Interviewer: The target is a DUF7678 domain-containing protein from Bacillota: MWEKGSLLIEGTVVKYWVKHYEEPSEEYGIEGGRISKMELRIGGEVTLSYERGWGKEPEDEISQLAYAILMKKYN

The starting antibody Fv, numbered sequentially along each chain, is: VH: QVQLVQSGAEVKKPGASVKVSCKAFGYTFTDYGMHWVRQAPGQGLEWVGWIRINNGNTNYAQKFQGRVTMTRDTSISTAYMELSRLRSDDTAVYYCARNMQGYDSFAIWGQGTMVTVSS VL: DIQMTQSPSSVSASVGDRVTIACRASESVWDFLNWYQQRPGKAPQLLIYAASNLASGVPSRFSGSGSGTDFTLTINSLQPEDFATYYCQQDYSGPFTFGGGTKLEIK

In silico complex, binder last:
Amino acid sequence: MWEKGSLLIEGTVVKYWVKHYEEPSEEYGIEGGRISKMELRIGGEVTLSYERGWGKEPEDEISQLAYAILMKKYN
Amino acid sequence: QVQLVQSGAEVKKPGASVKVSCKAFGYTFTDYGMHWVRQAPGQGLEWVGWIRINNGNTNYAQKFQGRVTMTRDTSISTAYMELSRLRSDDTAVYYCARNMQGYDSFAIWGQGTMVTVSS
Amino acid sequence: DIQMTQSPSSVSASVGDRVTIACRASESVWDFLNWYQQRPGKAPQLLIYAASNLASGVPSRFSGSGSGTDFTLTINSLQPEDFATYYCQQDYSGPFTFGGGTKLEIK
Repeated sequence: MWEKGSLLIEGTVVKYWVKHYEEPSEEYGIEGGRISKMELRIGGEVTLSYERGWGKEPEDEISQLAYAILMKKYN
Repeated sequence: QVQLVQSGAEVKKPGASVKVSCKAFGYTFTDYGMHWVRQAPGQGLEWVGWIRINNGNTNYAQKFQGRVTMTRDTSISTAYMELSRLRSDDTAVYYCARNMQGYDSFAIWGQGTMVTVSS
Repeated sequence: DIQMTQSPSSVSASVGDRVTIACRASESVWDFLNWYQQRPGKAPQLLIYAASNLASGVPSRFSGSGSGTDFTLTINSLQPEDFATYYCQQDYSGPFTFGGGTKLEIK
């Protein structure tokens, strides 16, 4: 199941895409959870990508906060 | 009441720099980003870049990288765009625009600042 | 960069007409597509955000549709104040590029 949307964090729009399942996956899920894919964008630039494994880990504070919110909501 | 008010028109020679100001009214300045868009006479709209007001981080379109600097002064709710090494094809109206809450759509625009670069 | 192509570049229409303006992205922008109206000598104004949502204060005769690469702005029952230039813009990938514009003229 795909979810997409935007978060407003400290004046920054963070666009997100999350693919999640009803069941967790040790092999594919982030931390063995339900999220198999995640992407974040700020100002049109990718700041996080996970696709059954990390492509880009969040390195900025805003993306780290967005990640934490989405992990709590969907994972 | 939400309003963006820009500095007045500028006439510059090639090779000079210009700094346009954009003062925000009626909202919490640090809660939004500020984008800059230009429009050459008789032409369409061109995105220049944006600044994240709360921390000063910027993203610029590649064609302006190295020539544009975006800053802000949160104490006076003012954003700035400086364009250096001006050339005649930089002649345009320069707009500041604020995103709408939760989107990168430009809901609030300044009145525009005409910058004319003439040899 | 994502190129945004608008068609037609100009359209001539009468008050009361239905007008449709197309916008095509060179790659998928999902629903991250905005429409702006610009009257002569004025700053642009947001009409539609996220492909199909009306901005605050925009009359219901305006509507947006589409996703991915193909988008449409429709104006039902054209009014005199609608004669302006219309721009699409994607906000999926930086730079947030605009279409070339569509000038709507009175017939």

Designer: Every structure and binding outcome here comes from computational prediction, not measurement.

Interviewer: What does heavy-chain Asp31Phe do?

Designer: Asp31 only grazes target Gly11. The calculation finds no real difference, so the starting design remains our template, the best design so far. Phenylalanine also just grazes Gly11, although light-chain Ser93 gains a hydrogen bond to target Arg41.

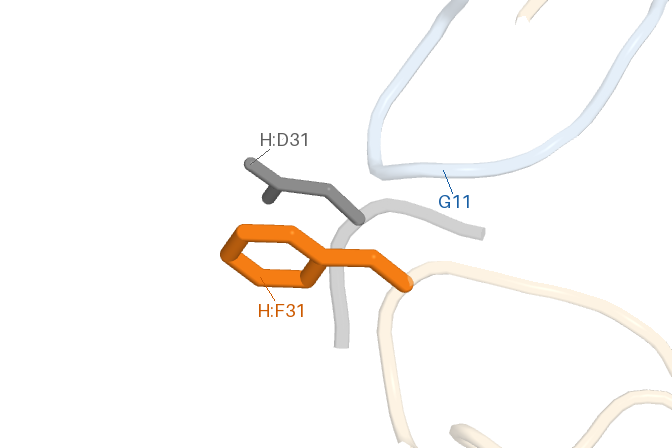
Heavy-chain Asp31Phe beside target Gly11, with the old side chain gray, the new one orange and the target blue. Each close-up shows one of several predicted models, with close polar atoms joined by dashes; the text counts only contacts that most of the models share.

Interviewer: And heavy-chain Tyr103Ile with light-chain Phe96Tyr?

Designer: Tyr103 brushes target Val13, while Phe96 rests against target Gly43 and Gly44. The pair is strongly disfavored by the calculation. No reliable binding arrangement emerges. The glycine loop may leave no room for an added hydroxyl, but either mutation could be responsible.

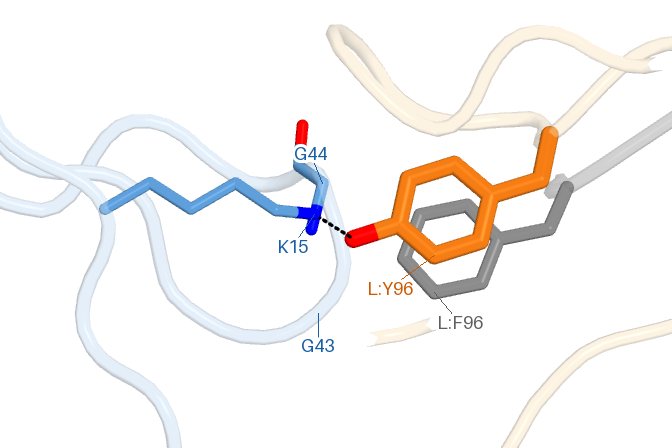
Light-chain Phe96Tyr with target Lys15, Gly43 and Gly44.

Interviewer: How about heavy-chain Tyr103Ala with light-chain Tyr92Pro?

Designer: Tyr103 skims target Val13. Tyr92 lies against target Trp17 and Arg41, hydrogen-bonding to the latter through backbone and side chain. This mutant underperforms in silico, and its placement is uncertain. Proline might distort its loop, or alanine might remove internal support.

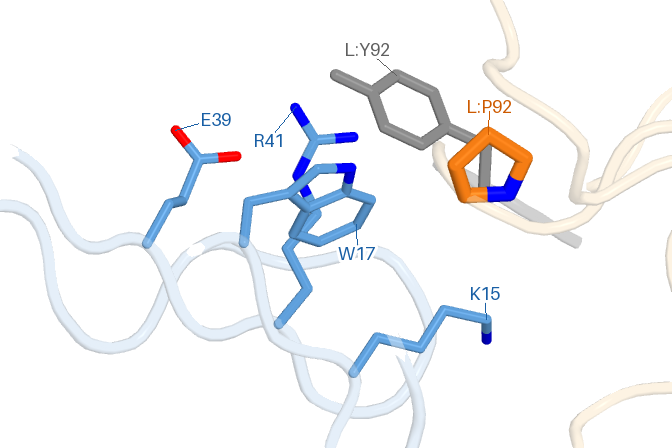
Light-chain Tyr92Pro with target Lys15, Trp17, Glu39 and Arg41.

Interviewer: What about heavy-chain Arg52Thr with light-chain Tyr92His?

Designer: Arg52 lightly touches target Thr12 and Ile42, and Tyr92 engages target Trp17 and Arg41. The result is computed to be neutral, so the template stays. Threonine grazes Thr12, histidine keeps only Trp17, and light-chain Phe32 gains contact with target Lys4. The Arg41 bonds therefore seem dispensable in this combination.

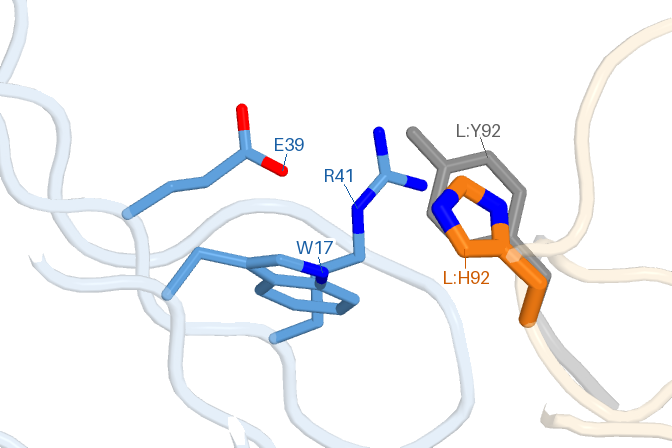
Light-chain Tyr92His with target Trp17, Glu39 and Arg41.

Interviewer: And heavy-chain Thr30Val with light-chain Gly94Asp?

Designer: Thr30 skims target Glu10 and Gly11, while Gly94 forms a backbone-to-backbone hydrogen bond with target Gly44. These mutations are predicted to destabilize the complex greatly. There is no dependable model, but such a close backbone approach may require glycine.

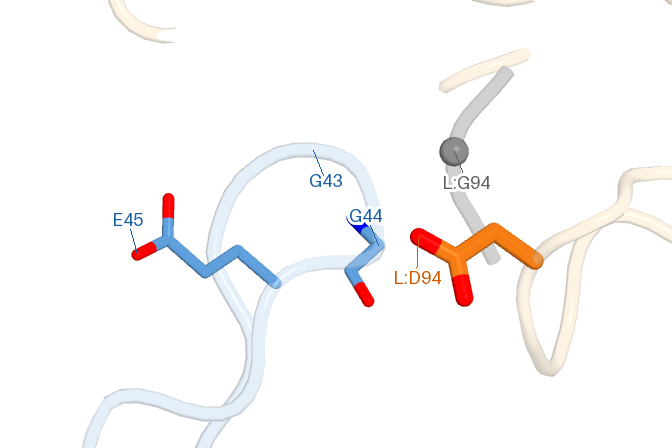
Light-chain Gly94Asp with target Gly43, Gly44 and Glu45.

Interviewer: What happens with heavy-chain Asp104Gly and light-chain Trp30Leu/Gly94Tyr?

Designer: Asp104 contacts target Val13 and forms a salt bridge with target Lys15. Trp30 covers target Lys4 and Trp17, and Gly94 bonds to target Gly44. The combination is expected to hurt badly. It yields no clear binding mode, and lost charge, lost aromatic surface and crowding are all plausible causes.

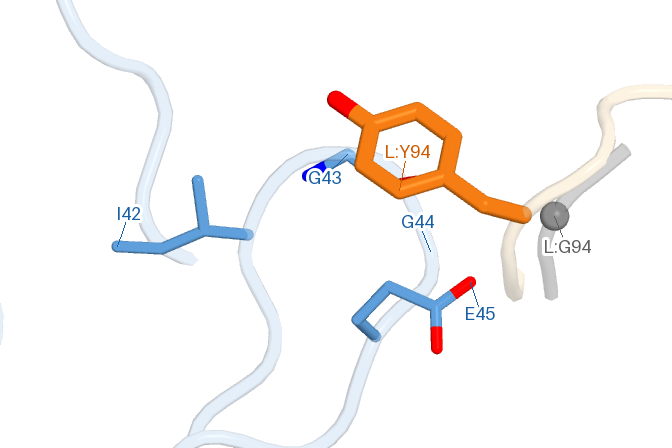
Light-chain Gly94Tyr laid onto the template's pose, with target Ile42, Gly43, Gly44 and Glu45.

Interviewer: How does heavy-chain Gly102Tyr with light-chain Tyr92Phe fare?

Designer: Gly102 makes a backbone hydrogen bond to target Ser6, and Tyr92 meets target Trp17 and Arg41. This mutant outperforms in silico and becomes the template. Tyr102 keeps the bond and adds packing against target Leu8, while Phe92 loses only its side-chain hydrogen bond. Covering the hydrophobic leucine may explain the gain, though neither mutation is isolated.

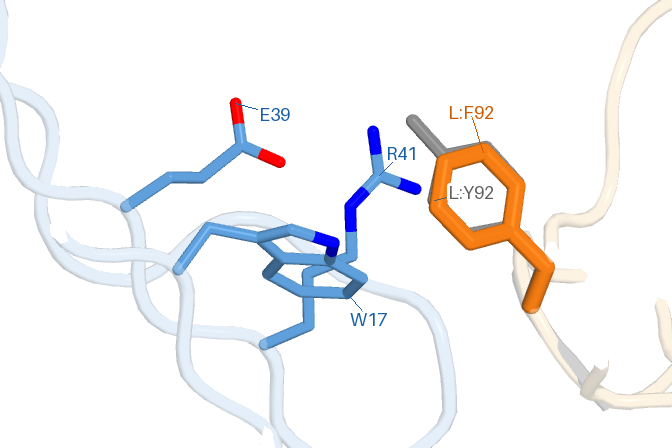
Light-chain Tyr92Phe with target Trp17, Glu39 and Arg41.

Interviewer: And light-chain Ser93Ala/Phe96His?

Designer: Ser93 brushes target Arg41 and Gly44, and Phe96 covers target Gly43 and Gly44. The pair is computed to be highly unfavorable. With no trustworthy structure, I can only suggest that the glycine loop prefers a nonpolar ring, which also fits the earlier tyrosine mutant.

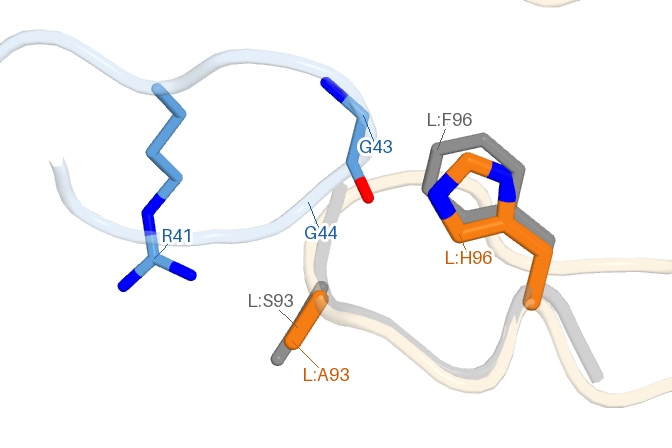
Light-chain Ser93Ala/Phe96His with target Arg41, Gly43 and Gly44.

Interviewer: What about heavy-chain Tyr32Asp alone?

Designer: Tyr32 hardly reaches target Gly11. The mutation is strongly disfavored by the calculation, leaving the binding geometry unresolved. That faint contact doesn't explain it; perhaps the ring supports the antibody's own loops.

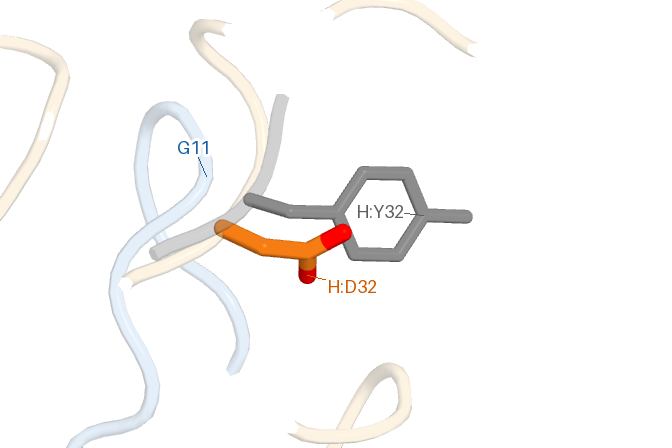
Heavy-chain Tyr32Asp beside target Gly11.

Interviewer: And light-chain Ser93Trp?

Designer: Ser93 makes glancing contact with target Arg41 and Gly44. Tryptophan is predicted to destabilize the complex severely. No convincing fit appears, possibly because the ring is too bulky here.

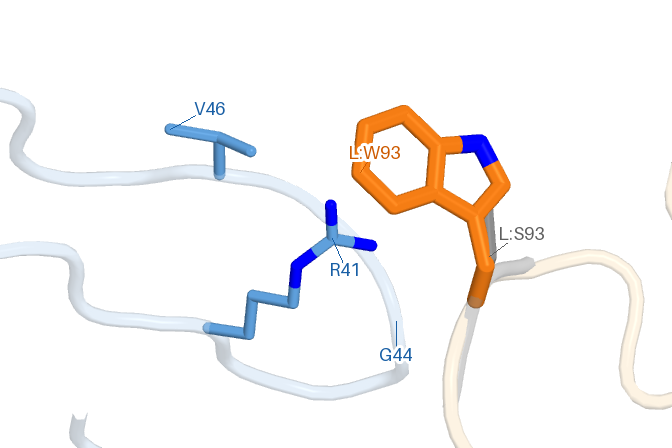
Light-chain Ser93Trp laid onto the template's pose, with target Arg41, Gly44 and Val46.

Interviewer: What does light-chain Asp91Tyr do?

Designer: Asp91 holds target Lys15 through a salt bridge and a backbone hydrogen bond. Replacing it is expected to hurt greatly. The antibody cannot be placed reliably, probably because a large neutral ring displaces one of the lysine's charge partners.

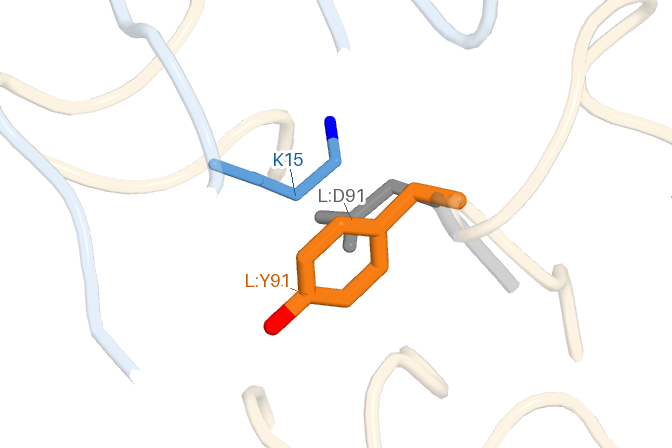
Light-chain Asp91Tyr beside target Lys15.

Interviewer: How about heavy-chain Tyr32Ser with light-chain Phe32Asn?

Designer: The tyrosine grazes target Gly11, and the phenylalanine leans on target Lys15 and Trp17. This mutant underperforms badly in silico, with no settled arrangement. Losing the heavy-chain ring may suffice, given the earlier aspartate result, so this says little about the light-chain position.

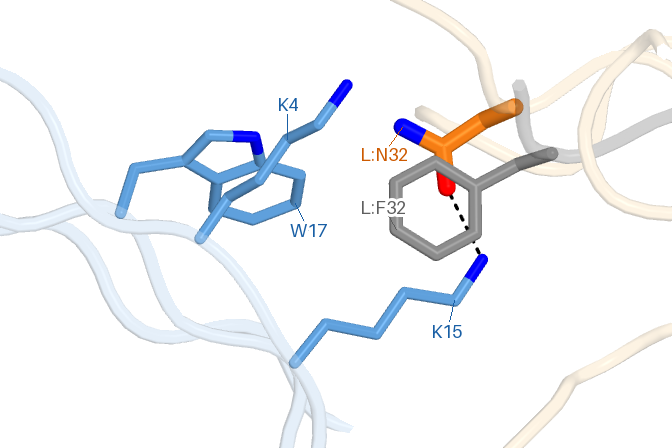
Light-chain Phe32Asn with target Lys4, Lys15 and Trp17.

Interviewer: And heavy-chain Asn54Gly with light-chain Ser93His?

Designer: In this template, Asn54 just reaches target Glu10, and Ser93 skims target Arg41 and Gly44. The pair is computed to be unfavorable. Histidine hydrogen-bonds to Arg41, but glycine has no lasting target contact. Added loop flexibility or histidine's bulk may outweigh the new bond.

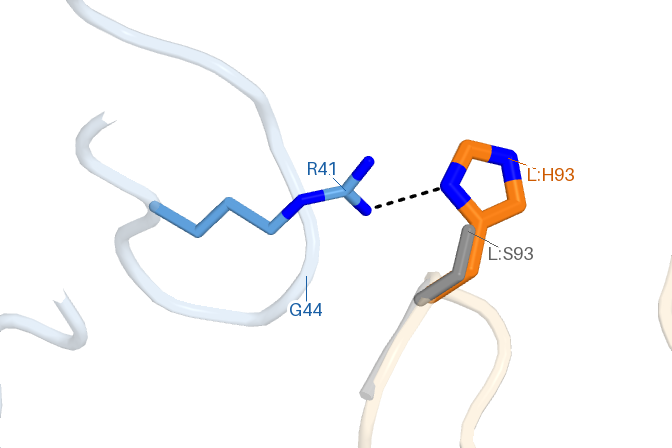
Light-chain Ser93His with target Arg41 and Gly44.

Interviewer: What about heavy-chain Asp31Ser/Asn54Ser/Tyr102Asn?

Designer: Asp31 and Asn54 brush target Gly11 and Glu10, respectively, while Tyr102 bonds to target Ser6 and covers target Leu8. The trio is heavily disfavored by the calculation. Its contacts are uncertain, but polar asparagine may suit the leucine poorly, and the serines could contribute.

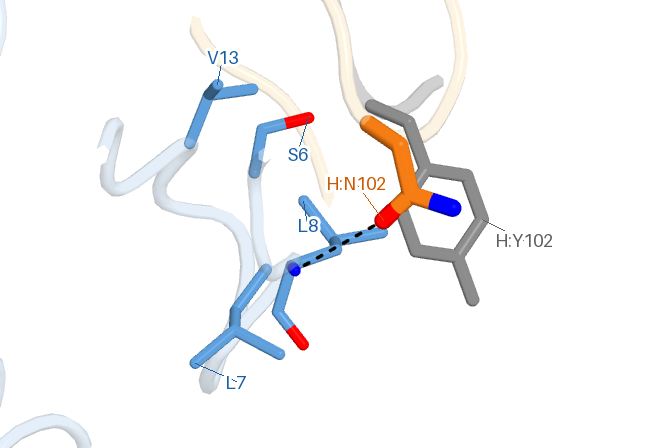
Heavy-chain Tyr102Asn with target Ser6, Leu7, Leu8 and Val13.

Interviewer: And light-chain Phe32Asp?

Designer: Phe32 sits against target Lys15 and Trp17. The mutation is predicted to stabilize the complex and joins the template. Aspartate gives up Trp17 but stays against Lys15, forming salt bridges with both it and target Lys4. Matching these positive charges seems worth more than the aromatic contact.

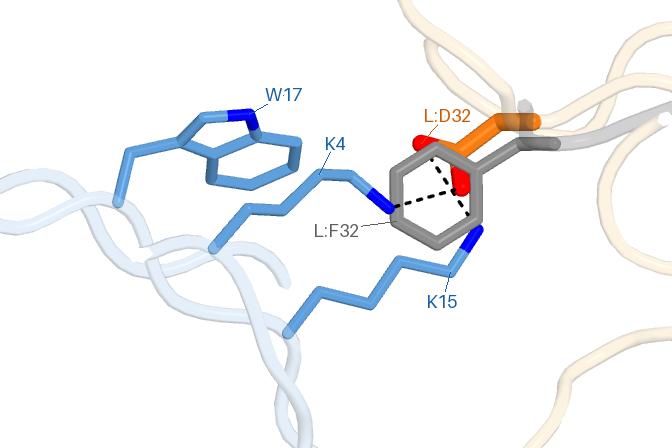
Light-chain Phe32Asp with target Lys4, Lys15 and Trp17.

Interviewer: How does heavy-chain Tyr102Arg with light-chain Ser93Asp fare?

Designer: Tyr102 engages target Ser6 and Leu8, and Ser93 lightly touches target Arg41 and Gly44. The mutant underperforms in silico by a wide margin. No credible complex emerges. A charge beside the hydrophobic leucine may be costly, though every mutant replacing Ser93 has also lost ground.

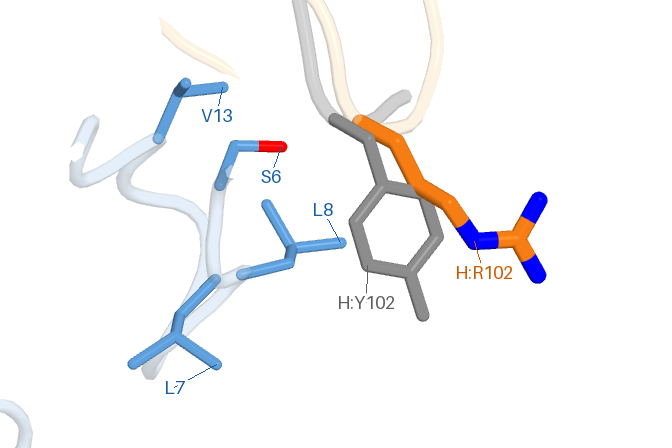
Heavy-chain Tyr102Arg laid onto the template's pose, with target Ser6, Leu7, Leu8 and Val13.

Interviewer: What about heavy-chain Thr30Asn/Tyr103Thr with light-chain Gly94Ala?

Designer: Thr30 and Tyr103 graze target Gly11 and Val13, respectively, and Gly94 bonds to the backbone of target Gly44. These mutations are expected to hurt severely. The geometry is unresolved; even a methyl group may crowd position 94, or the Tyr103 ring may be needed to shape its loop.

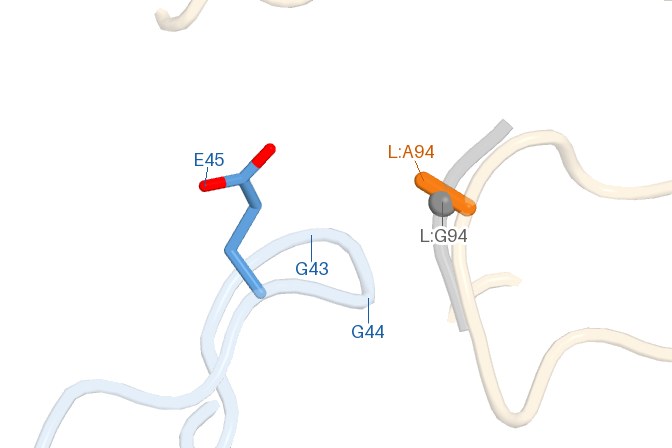
Light-chain Gly94Ala with target Gly43, Gly44 and Glu45.

Interviewer: And heavy-chain Arg52Ile/Asn54Phe with light-chain Ala55Gln?

Designer: Arg52 now rests on target Ile42, Asn54 hydrogen-bonds to the backbone of target Glu10, and Ala55 has no consistent target contact. This mutant is strongly favored by the calculation and becomes the template. Ile52 settles against target Thr12, Phe54 lies against Glu10, and heavy-chain Tyr102 adds contact with target Leu7. Gln55 remains unengaged. Better nonpolar packing is a likely reason, although the three contributions cannot be separated.

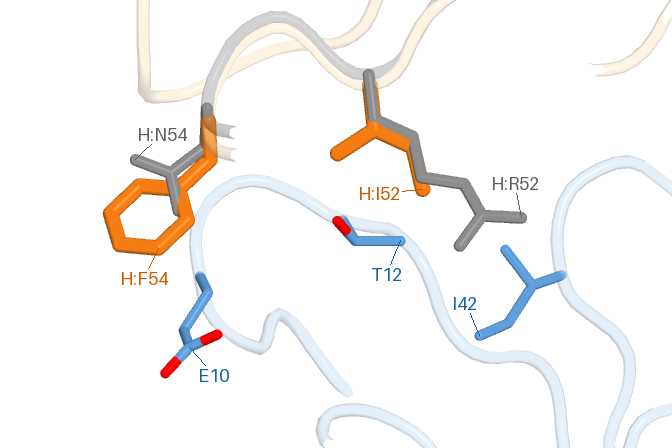
Heavy-chain Arg52Ile/Asn54Phe with target Glu10, Thr12 and Ile42.

Interviewer: Which design comes out best overall?

Designer: That one, which far outperforms the start in silico. It carries heavy-chain Arg52Ile/Asn54Phe/Gly102Tyr and light-chain Phe32Asp/Ala55Gln/Tyr92Phe: VH: QVQLVQSGAEVKKPGASVKVSCKAFGYTFTDYGMHWVRQAPGQGLEWVGWIIIFNGNTNYAQKFQGRVTMTRDTSISTAYMELSRLRSDDTAVYYCARNMQYYDSFAIWGQGTMVTVSS VL: DIQMTQSPSSVSASVGDRVTIACRASESVWDDLNWYQQRPGKAPQLLIYAASNLQSGVPSRFSGSGSGTDFTLTINSLQPEDFATYYCQQDFSGPFTFGGGTKLEIK

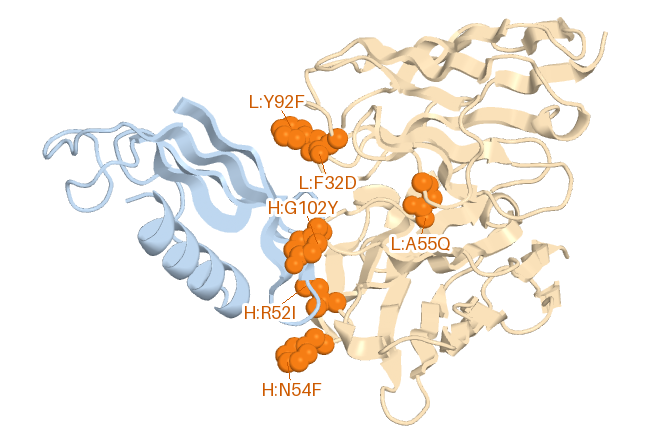
The whole final complex, with the target pale blue, the antibody pale orange and side chains that differ from the start as orange spheres.

Interviewer: So what does this target want from a binder?

Designer: The predictions favor acidic side chains around target Lys4 and Lys15, supplied by light-chain Asp31, Asp32 and Asp91 and heavy-chain Asp104. Beside these, they favor aromatic rings: light-chain Trp30 and Phe92 against target Trp17, and heavy-chain Trp50 and light-chain Phe96 along target Ile42 to Gly44. The target stretch from Leu7 to Thr12 appears to suit largely nonpolar packing from heavy-chain Ile52, Phe54 and Tyr102, with heavy-chain Gln101 alongside.

They also favor keeping glycine at light-chain 94, serine at light-chain 93 and tyrosine at heavy-chain 32 and 103, although the evidence for 94 and 103 comes only from combined mutations. They argue against adding bulk near target Gly44, removing the acids paired with target Lys15 and, more tentatively, making light-chain 96 or heavy-chain 102 more polar.